# Minibinder mutations against an Erwiniaceae glyoxalase family protein

The target is a glyoxalase family protein from Erwiniaceae.

Target sequence: MLSYLYISARNVAASGLFYDAVLSPAGYLQVIAGDQIFFYPPTGGVTLCISRPWNGGEAVAGNGGMPAIQVQSRRCVNAIYTAGLRTGGSHAGRPGARARQNRIFYMAYLRDPAGNKIAFFCNTAPEGEGPV

Starting binder sequence: SDDDVVITEAQFNSLIQGQFMILDYLLDPKNRKPEPRRRSRESLRRVLRRTTRFSRRHPLSRQQRRDLQRVQRLARRVL

Predicted starting complex, target first:
């Protein structure tokens, strides 16, 4: 069972603003302990920790790493995408339907201020319709 | 606003752990940098308000009550 995931930051405060904007609509609660910021999920799942690299080097995006956060609606995905772009993130895939093995997800992709990729999605009905 | 967030019991338990993590940072005499400490104290105030609010609206287990009381006591030393 995965307990927590560290996400590297080049500037913890800048990454903190981004993740607060994109994770709060998904129900995450922020805790700041020194130079680390923790985001606790609404259901007691995997905690996300925003921190500088432990070796003291420059933060770089992990090749191929992409956590995906499930949210409740297409409207939430759209709001998160916009909020991320306004808080120092950049786009990595506009919100839209994506087919995955006989299922359709409504997904958006962002890069955080350090270049880490993250996805936000909600489940939809089989015809691409989903909760509001 | 963060102040209007209603939390669940699962979130209460997680935030109790989060508050102990903040307190471990603040009570360690090696952690002296003013800005990280200021942000940590602000975070502790916000989280403590949320967990205290939960306790006023819901009965707590014996362990949950003891943990909240310990957090509140330790918080008075650093706030």
């Amino acid at each position: 069972m995965l307990s927590y995931l560290y996400i590297s930051a080049r500037n913890v405060a800048a990454s903190g603003l981004f993740y607060d904007a994109v994770l709060s609509p998904a129900g995450y609660l922020q805790v700041i302990a020194g130079d680390q910021i923790f985001f606790y999920p609404p259901t007691g799942g995997v905690t996300l920790c925003i921190s500088r690299p432990w070796n003291g080097g420059e933060a770089v995006a992990g090749n191929g790493g992409m956590p995906a956060i499930q949210v409740q609606s297409r409207r939430c995905v759209n709001a998160i995408y916009t909020a991320g772009l306004r808080t120092g993130g950049s786009h990595a895939g506009r919100p839209g339907a994506r087919a995955r093995q006989n299922r359709i997800f409504y997904m958006a992709y962002l890069r955080d201020p350090a270049g880490n990729k993250i996805a936000f999605f909600c489940n939809t009905a089989p015809e691409g319709e989903g909760p509001v | 606003s963060d102040d209007d967030v209603v939390i669940t019991e699962a979130q209460f338990n997680s935030l109790i752990q989060g508050q102990f993590m903040i307190l471990d940072y603040l009570l360690d005499p090696k952690n002296r940098k003013p800005e990280p400490r200021r942000r940590s104290r602000e975070s502790l105030r916000r989280v403590l308000r949320r967990t205290t609010r939960f306790s006023r609206r819901h009965p707590l287990s014996r362990q949950q009550r003891r943990d909240l009381q310990r957090v509140q006591r330790l918080a008075r030393r650093v706030l």

All structures here are computed, and every effect comes from comparing predicted interfaces, not from measurement.

## Step 1: L to F at position 15

Changing L to F at position 15, in the binder's first helix, is predicted to weaken binding greatly. L15 rests against L29 on a target strand, whereas the variant cannot be placed reliably on the target. Both side chains are hydrophobic, so the ring's size or shape is the likely problem. The starting binder remains the working design.

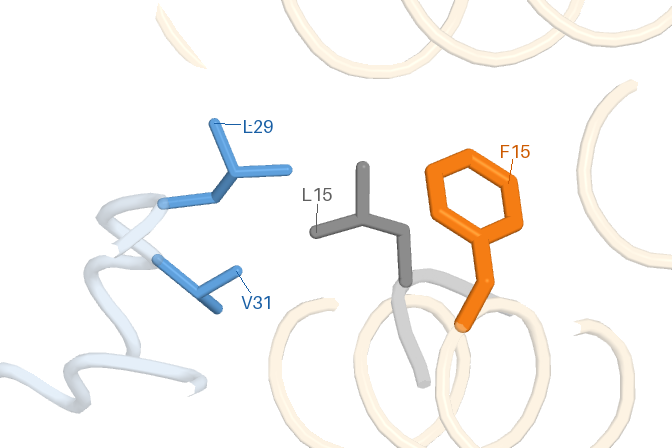
L to F at position 15 near target L29 and V31, with the variant laid onto the earlier pose, the old side chain gray, the new one orange and target residues blue. These views use one predicted model apiece and draw its polar contacts as dashes; the discussion ignores those that don't recur across predictions.

## Step 2: G to Q at position 18

With Q replacing G at position 18 of the first helix, predicted affinity falls sharply. G18 only grazes target V31 and Y40, and the variant has no dependable binding position. Lacking a side chain, glycine may let the helix approach a surface that has no room for glutamine. G18 stays.

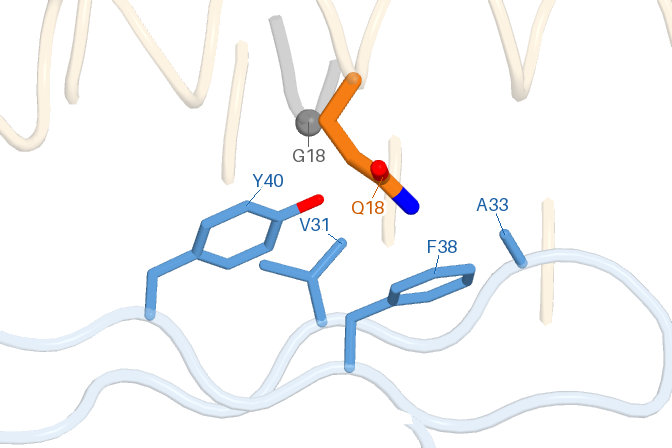
G to Q at position 18, with target V31, A33, F38 and Y40.

## Step 3: V to N at position 47

V to N at position 47, in the second helix, is predicted to be highly advantageous. Valine makes only glancing contact with target Q30 and V31, while asparagine hydrogen-bonds to the backbone of Q30. An amide can pair with a strand's exposed backbone as valine cannot, which probably explains the gain. N47 enters the working design.

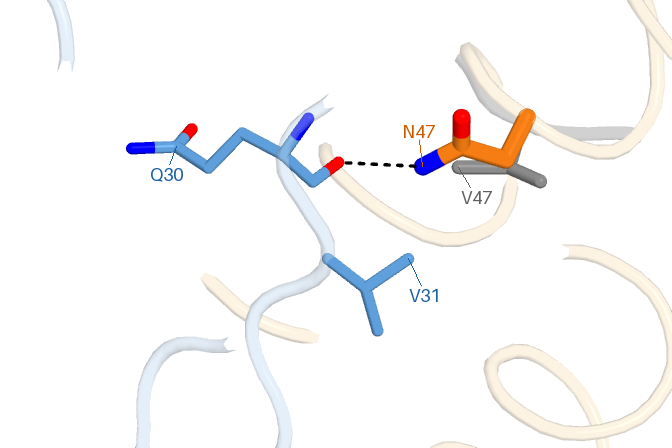
V to N at position 47, with target Q30 and V31.

## Step 4: Y to F at position 25

The predicted effect of Y to F at position 25, in the first helix, is negative. Either ring lies against target A33 and G34, so the contacts do not explain the loss. The only chemical difference is the hydroxyl, which may suit this spot where a strand turns into a loop. Y25 is retained.

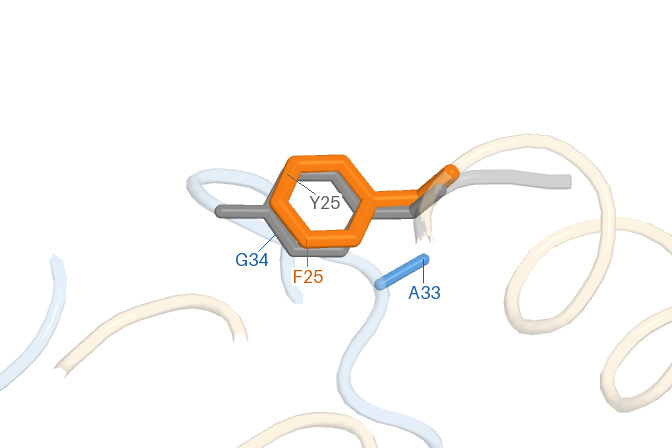
Y to F at position 25, with target A33 and G34.

## Step 5: Y to V at position 25, R to E at 39, N to S at 47

These three mutations, spread over both helices, are predicted to be severely damaging. No convincing complex emerges. Valine removes the ring covering target A33 and G34, glutamate reverses a charge beside target I32, and serine may be too short to reproduce the bond from N47 to the target's Q30 backbone. Their separate effects are unknown, and none is kept.

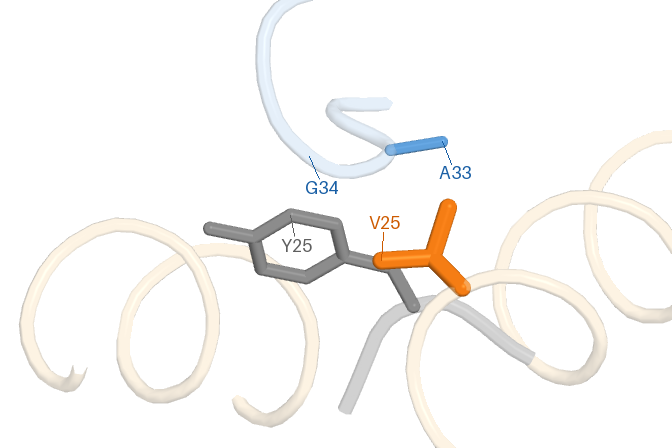
Y to V at position 25, with target A33 and G34.

## Step 6: S to D at position 14, P to L at 36, T to I at 52

This combination outperforms the working design in silico. In the first helix, D14 leans on target Y40 as serine did. In the second, L36 touches target loop residues G34 and D35, where proline in the working design reaches only G34. Position 52, farther along that helix, makes no consistent target contact with either side chain. Fuller coverage of the loop may help, but no single mutation can be credited. All three are carried forward.

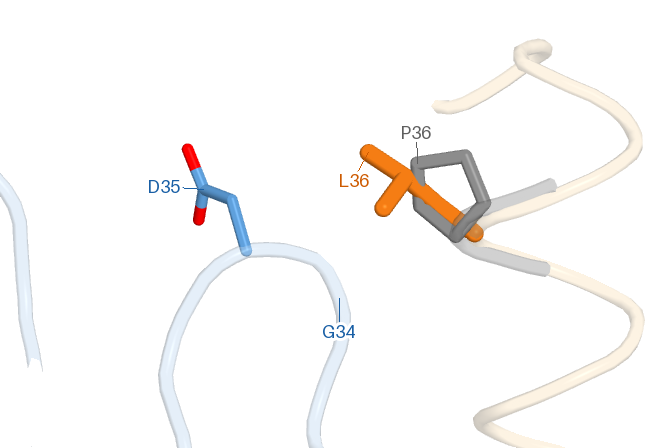
P to L at position 36, with target G34 and D35.

## Step 7: L to F at position 15, R to E at 39, R to K at 46

Together, these mutations are predicted to weaken binding substantially. F15 extends beyond target L29 to V31 and Y40, and binder V5 now meets L29. In the second helix, E39 largely gives up arginine's contact with target I32, and K46 loses a faint one with Q30. Binder Q11 also loses its hydrogen bond to the target's G27 backbone, and L36 leaves target D35. The damage is spread across both helices, and the set is dropped.

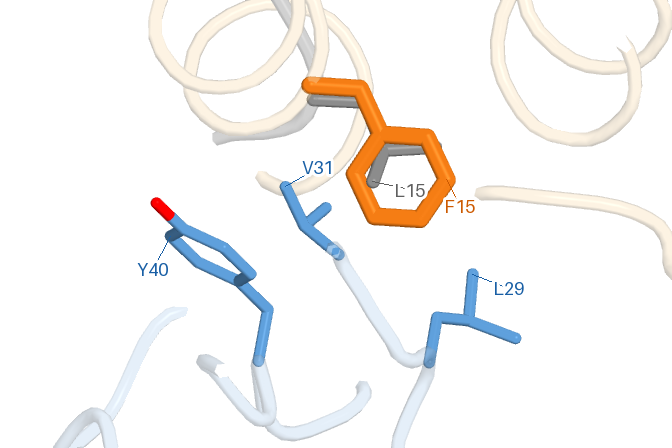
L to F at position 15, with target L29, V31 and Y40.

## Step 8: L to F at position 15

On its own in the current working design, L to F at position 15 underperforms by a wide margin in silico. The ring again touches target L29, V31 and Y40, and binder V5 again reaches L29. This mutation is therefore sufficient for a large loss, even though it adds contacts. The extra bulk may disturb how the helix sits on the strands. Leucine stays.

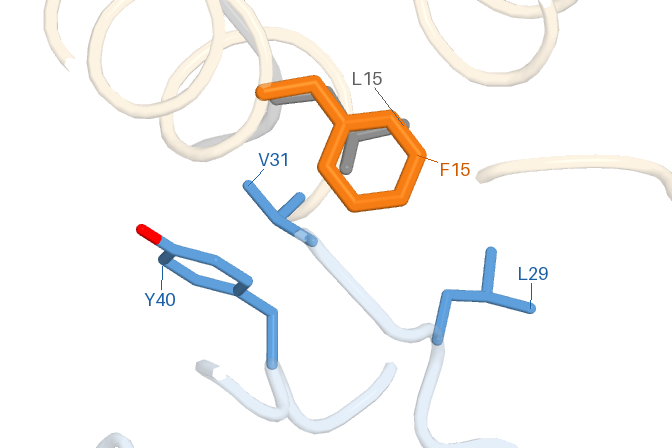
L to F at position 15, with target L29, V31 and Y40.

## Step 9: L to D at position 15, R to K at 39, S to T at 43

Predicted affinity falls steeply with this trio. The variant's placement is uncertain, so only the old contacts offer clues. Aspartate puts a charge where leucine meets hydrophobic target L29. Lysine shortens the side chain resting on target I32, and threonine adds a methyl where second-helix S43 fits against I32 and hydrogen-bonds to its backbone. Any of these could contribute, and all are discarded.

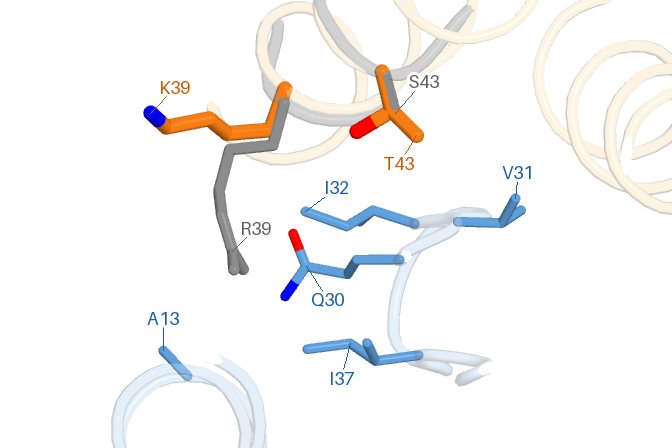
R to K at position 39 and S to T at 43, with the variant laid onto the earlier pose near target A13, Q30, V31, I32 and I37.

## Step 10: R to V at position 39

R to V at position 39 is predicted to be damaging. Arginine lies against target I32, but the variant binds in a different orientation, with valine against target A13, G16 and L17. Arginine's long side chain may help hold the second helix in place, something a short, branched one would do poorly. R39 remains.

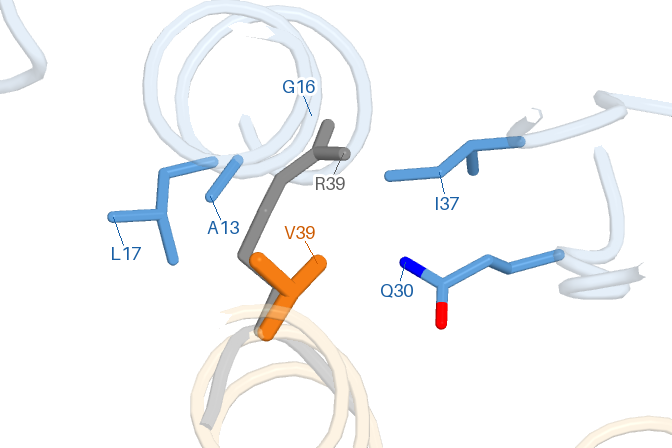
R to V at position 39, with the old binder laid onto the new pose near target A13, G16, L17, Q30 and I37.

## Step 11: M to L at position 21

M to L at position 21, in the first helix, is predicted to be tolerated, with essentially no change. Both residues nestle against F38 on a target strand. That aromatic ring seems to accept either of these similarly sized hydrophobic partners. The working design keeps methionine.

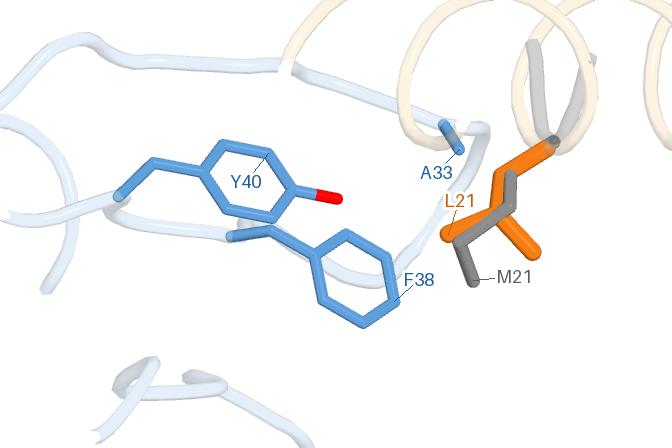
M to L at position 21, with target A33, F38 and Y40.

## Step 12: L to R at position 36

For L to R at position 36, the predicted effect is neutral. Arginine preserves the contacts with target G34 and D35 and adds a salt bridge to D35. Water may compete for these charges on an exposed loop, leaving the pair little net value. L36 stays.

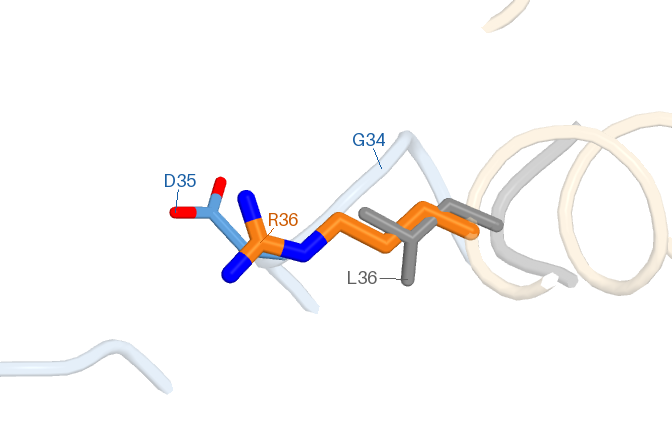
L to R at position 36, with target G34 and D35.

## Step 13: D to E at position 14, I to L at 22, R to E at 39

The predicted effect of these three mutations is strongly negative. E14 still meets target Y40, and first-helix L22 adds target I32 to isoleucine's contacts with V31 and A33. E39 only brushes I32, and binder L36 loses target D35. Those two losses also accompany E39 in step 7, making it a suspect, though it is not tested alone. The working design is unchanged.

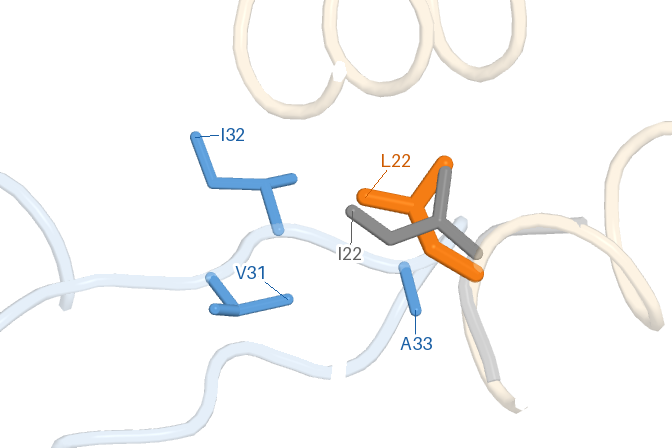
I to L at position 22, with target V31, I32 and A33.

## Step 14: R to Q at position 50

R to Q at position 50, in the second helix, leaves predicted affinity about level. Arginine skims target L29 and Q30, and glutamine skims only L29. Binder Q11 gains contact with target P41, and R46 hydrogen-bonds to the target's Q30 backbone, without a net benefit. The charge at this peripheral position appears dispensable, but R50 is retained.

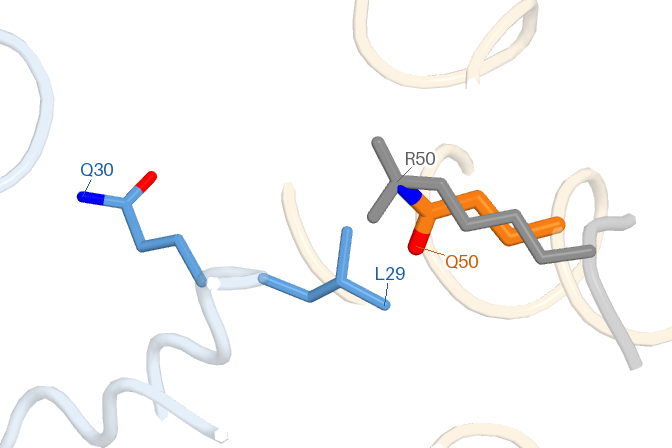
R to Q at position 50, with target L29 and Q30.

## Step 15: I to P at position 22

Changing I to P at position 22 is predicted to weaken binding. Proline touches target V31 and A33 just as isoleucine does, so the contacts give no explanation. It offers less hydrophobic surface and cannot donate a helical backbone hydrogen bond, and either could matter. I22 stays.

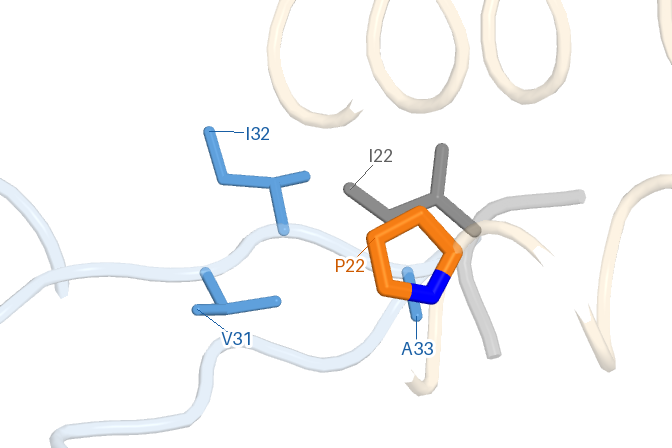
I to P at position 22, with target V31, I32 and A33.

## Step 16: I to V at position 7, L to E at 15, G to A at 18

This set badly underperforms the working design in silico. The variant finds no reliable seat on the target. Binder I7, in the loop before the first helix, and L15 both originally touch target L29. Glutamate brings a charge to that hydrophobic spot, while alanine adds a methyl close to target V31 and Y40. Earlier losses at positions 15 and 18 make those two plausible culprits. Nothing is carried forward.

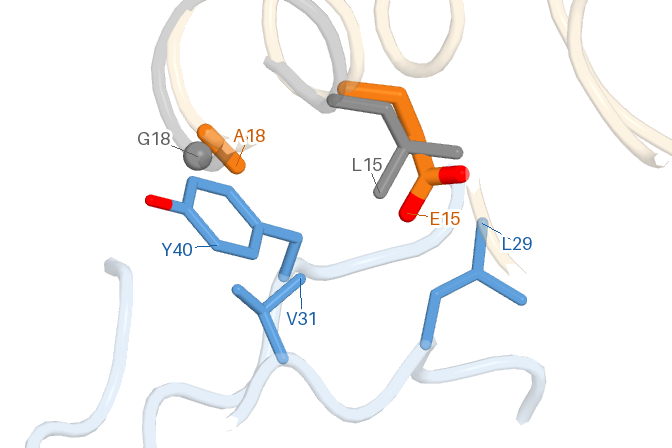
L to E at position 15 and G to A at 18, with target L29, V31 and Y40.

## Step 17: Q to F at position 17, R to E at 46, R to Q at 50

In combination, these mutations are predicted to be very damaging. First-helix F17 grazes target Y40 as glutamine did, E46 loses arginine's light contact with target Q30, and Q50 stays marginally in touch with target L29. Such small contact changes hardly account for the loss. Since Q50 alone is neutral, suspicion falls on F17, E46 or the combined removal of positive charge. The set is not adopted.

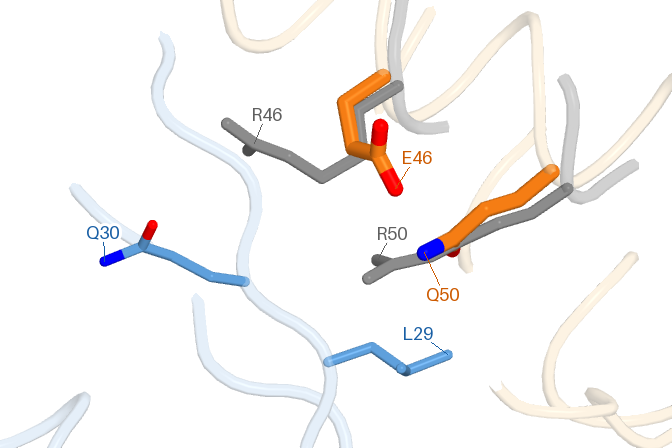
R to Q at position 50 and R to E at 46, with target L29 and Q30.

## Step 18: I to V at position 7

Made alone, I to V at position 7 is predicted to strengthen binding. Valine keeps the contact with target L29. Nearby, binder T8 now rests against target P42, while Q11 gains contact with P41 and a hydrogen bond to the Y40 backbone. The smaller side chain may let this end of the binder settle closer to the target's loop. V7 joins the working design.

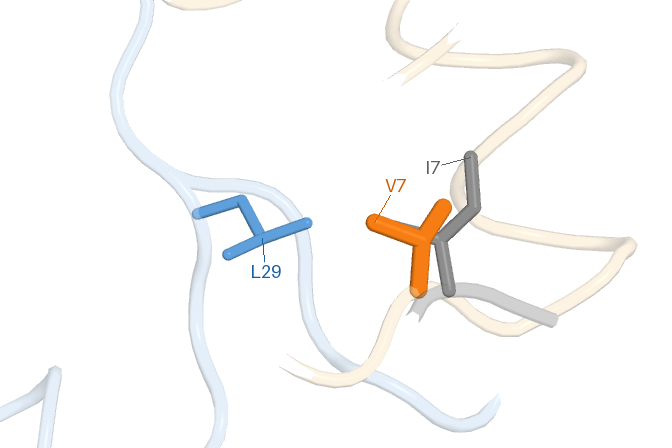
I to V at position 7, with target L29.

## Step 19: R to Y at position 50

R to Y at position 50 performs on a par with the working design in silico. Arginine's faint contacts with target L29 and Q30 give way to an equally faint one with L29. The ring apparently finds little to grip at this edge of the interface, and arginine stays.

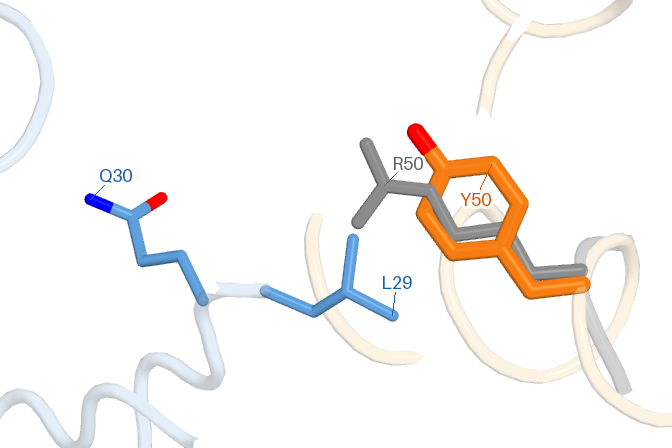
R to Y at position 50, with target L29 and Q30.

## The resulting design

The best design is the one from step 18. It carries I to V at position 7, S to D at 14, P to L at 36, V to N at 47 and T to I at 52. It far outperforms the starting binder in silico, and its interface is predicted with confidence.

Final binder sequence: SDDDVVVTEAQFNDLIQGQFMILDYLLDPKNRKPELRRRSRESLRRNLRRTIRFSRRHPLSRQQRRDLQRVQRLARRVL

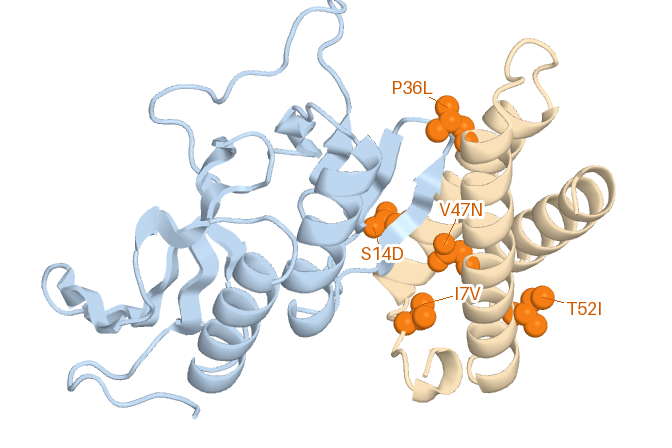
The whole final complex, with the target pale blue, the binder pale orange and side chains that differ from the start as orange spheres.

## What this target wants from a binder

The predictions favor closely fitted hydrophobic side chains over the target's strands: binder V7 and L15 on L29, I22 on V31 and A33, and methionine or leucine at position 21 on F38. They prefer glycine to glutamine at binder position 18, and tyrosine to phenylalanine at 25, over target A33 and G34.

They also favor neutral polar groups that reach the target's backbone. In the final model, binder T8 bonds to P42, Q11 to G27 and Y40, S40 to G34, S43 to I32 and N47 to Q30. Of these, only N47 is tested alone, and it brings the largest kind of predicted gain. Binder R39 lies against target A13 and I32, and R46 hydrogen-bonds to Q30, so both are worth preserving. There is more freedom at binder position 36, which takes leucine or arginine, and at 50, which takes arginine, glutamine or tyrosine.

The predictions argue against phenylalanine at binder position 15, proline at 22 and valine at 39. Acidic residues at 15, 39 or 46 also look risky, although that evidence comes only from combined mutations. Extra contacts, even a salt bridge, do not by themselves raise predicted affinity on this surface.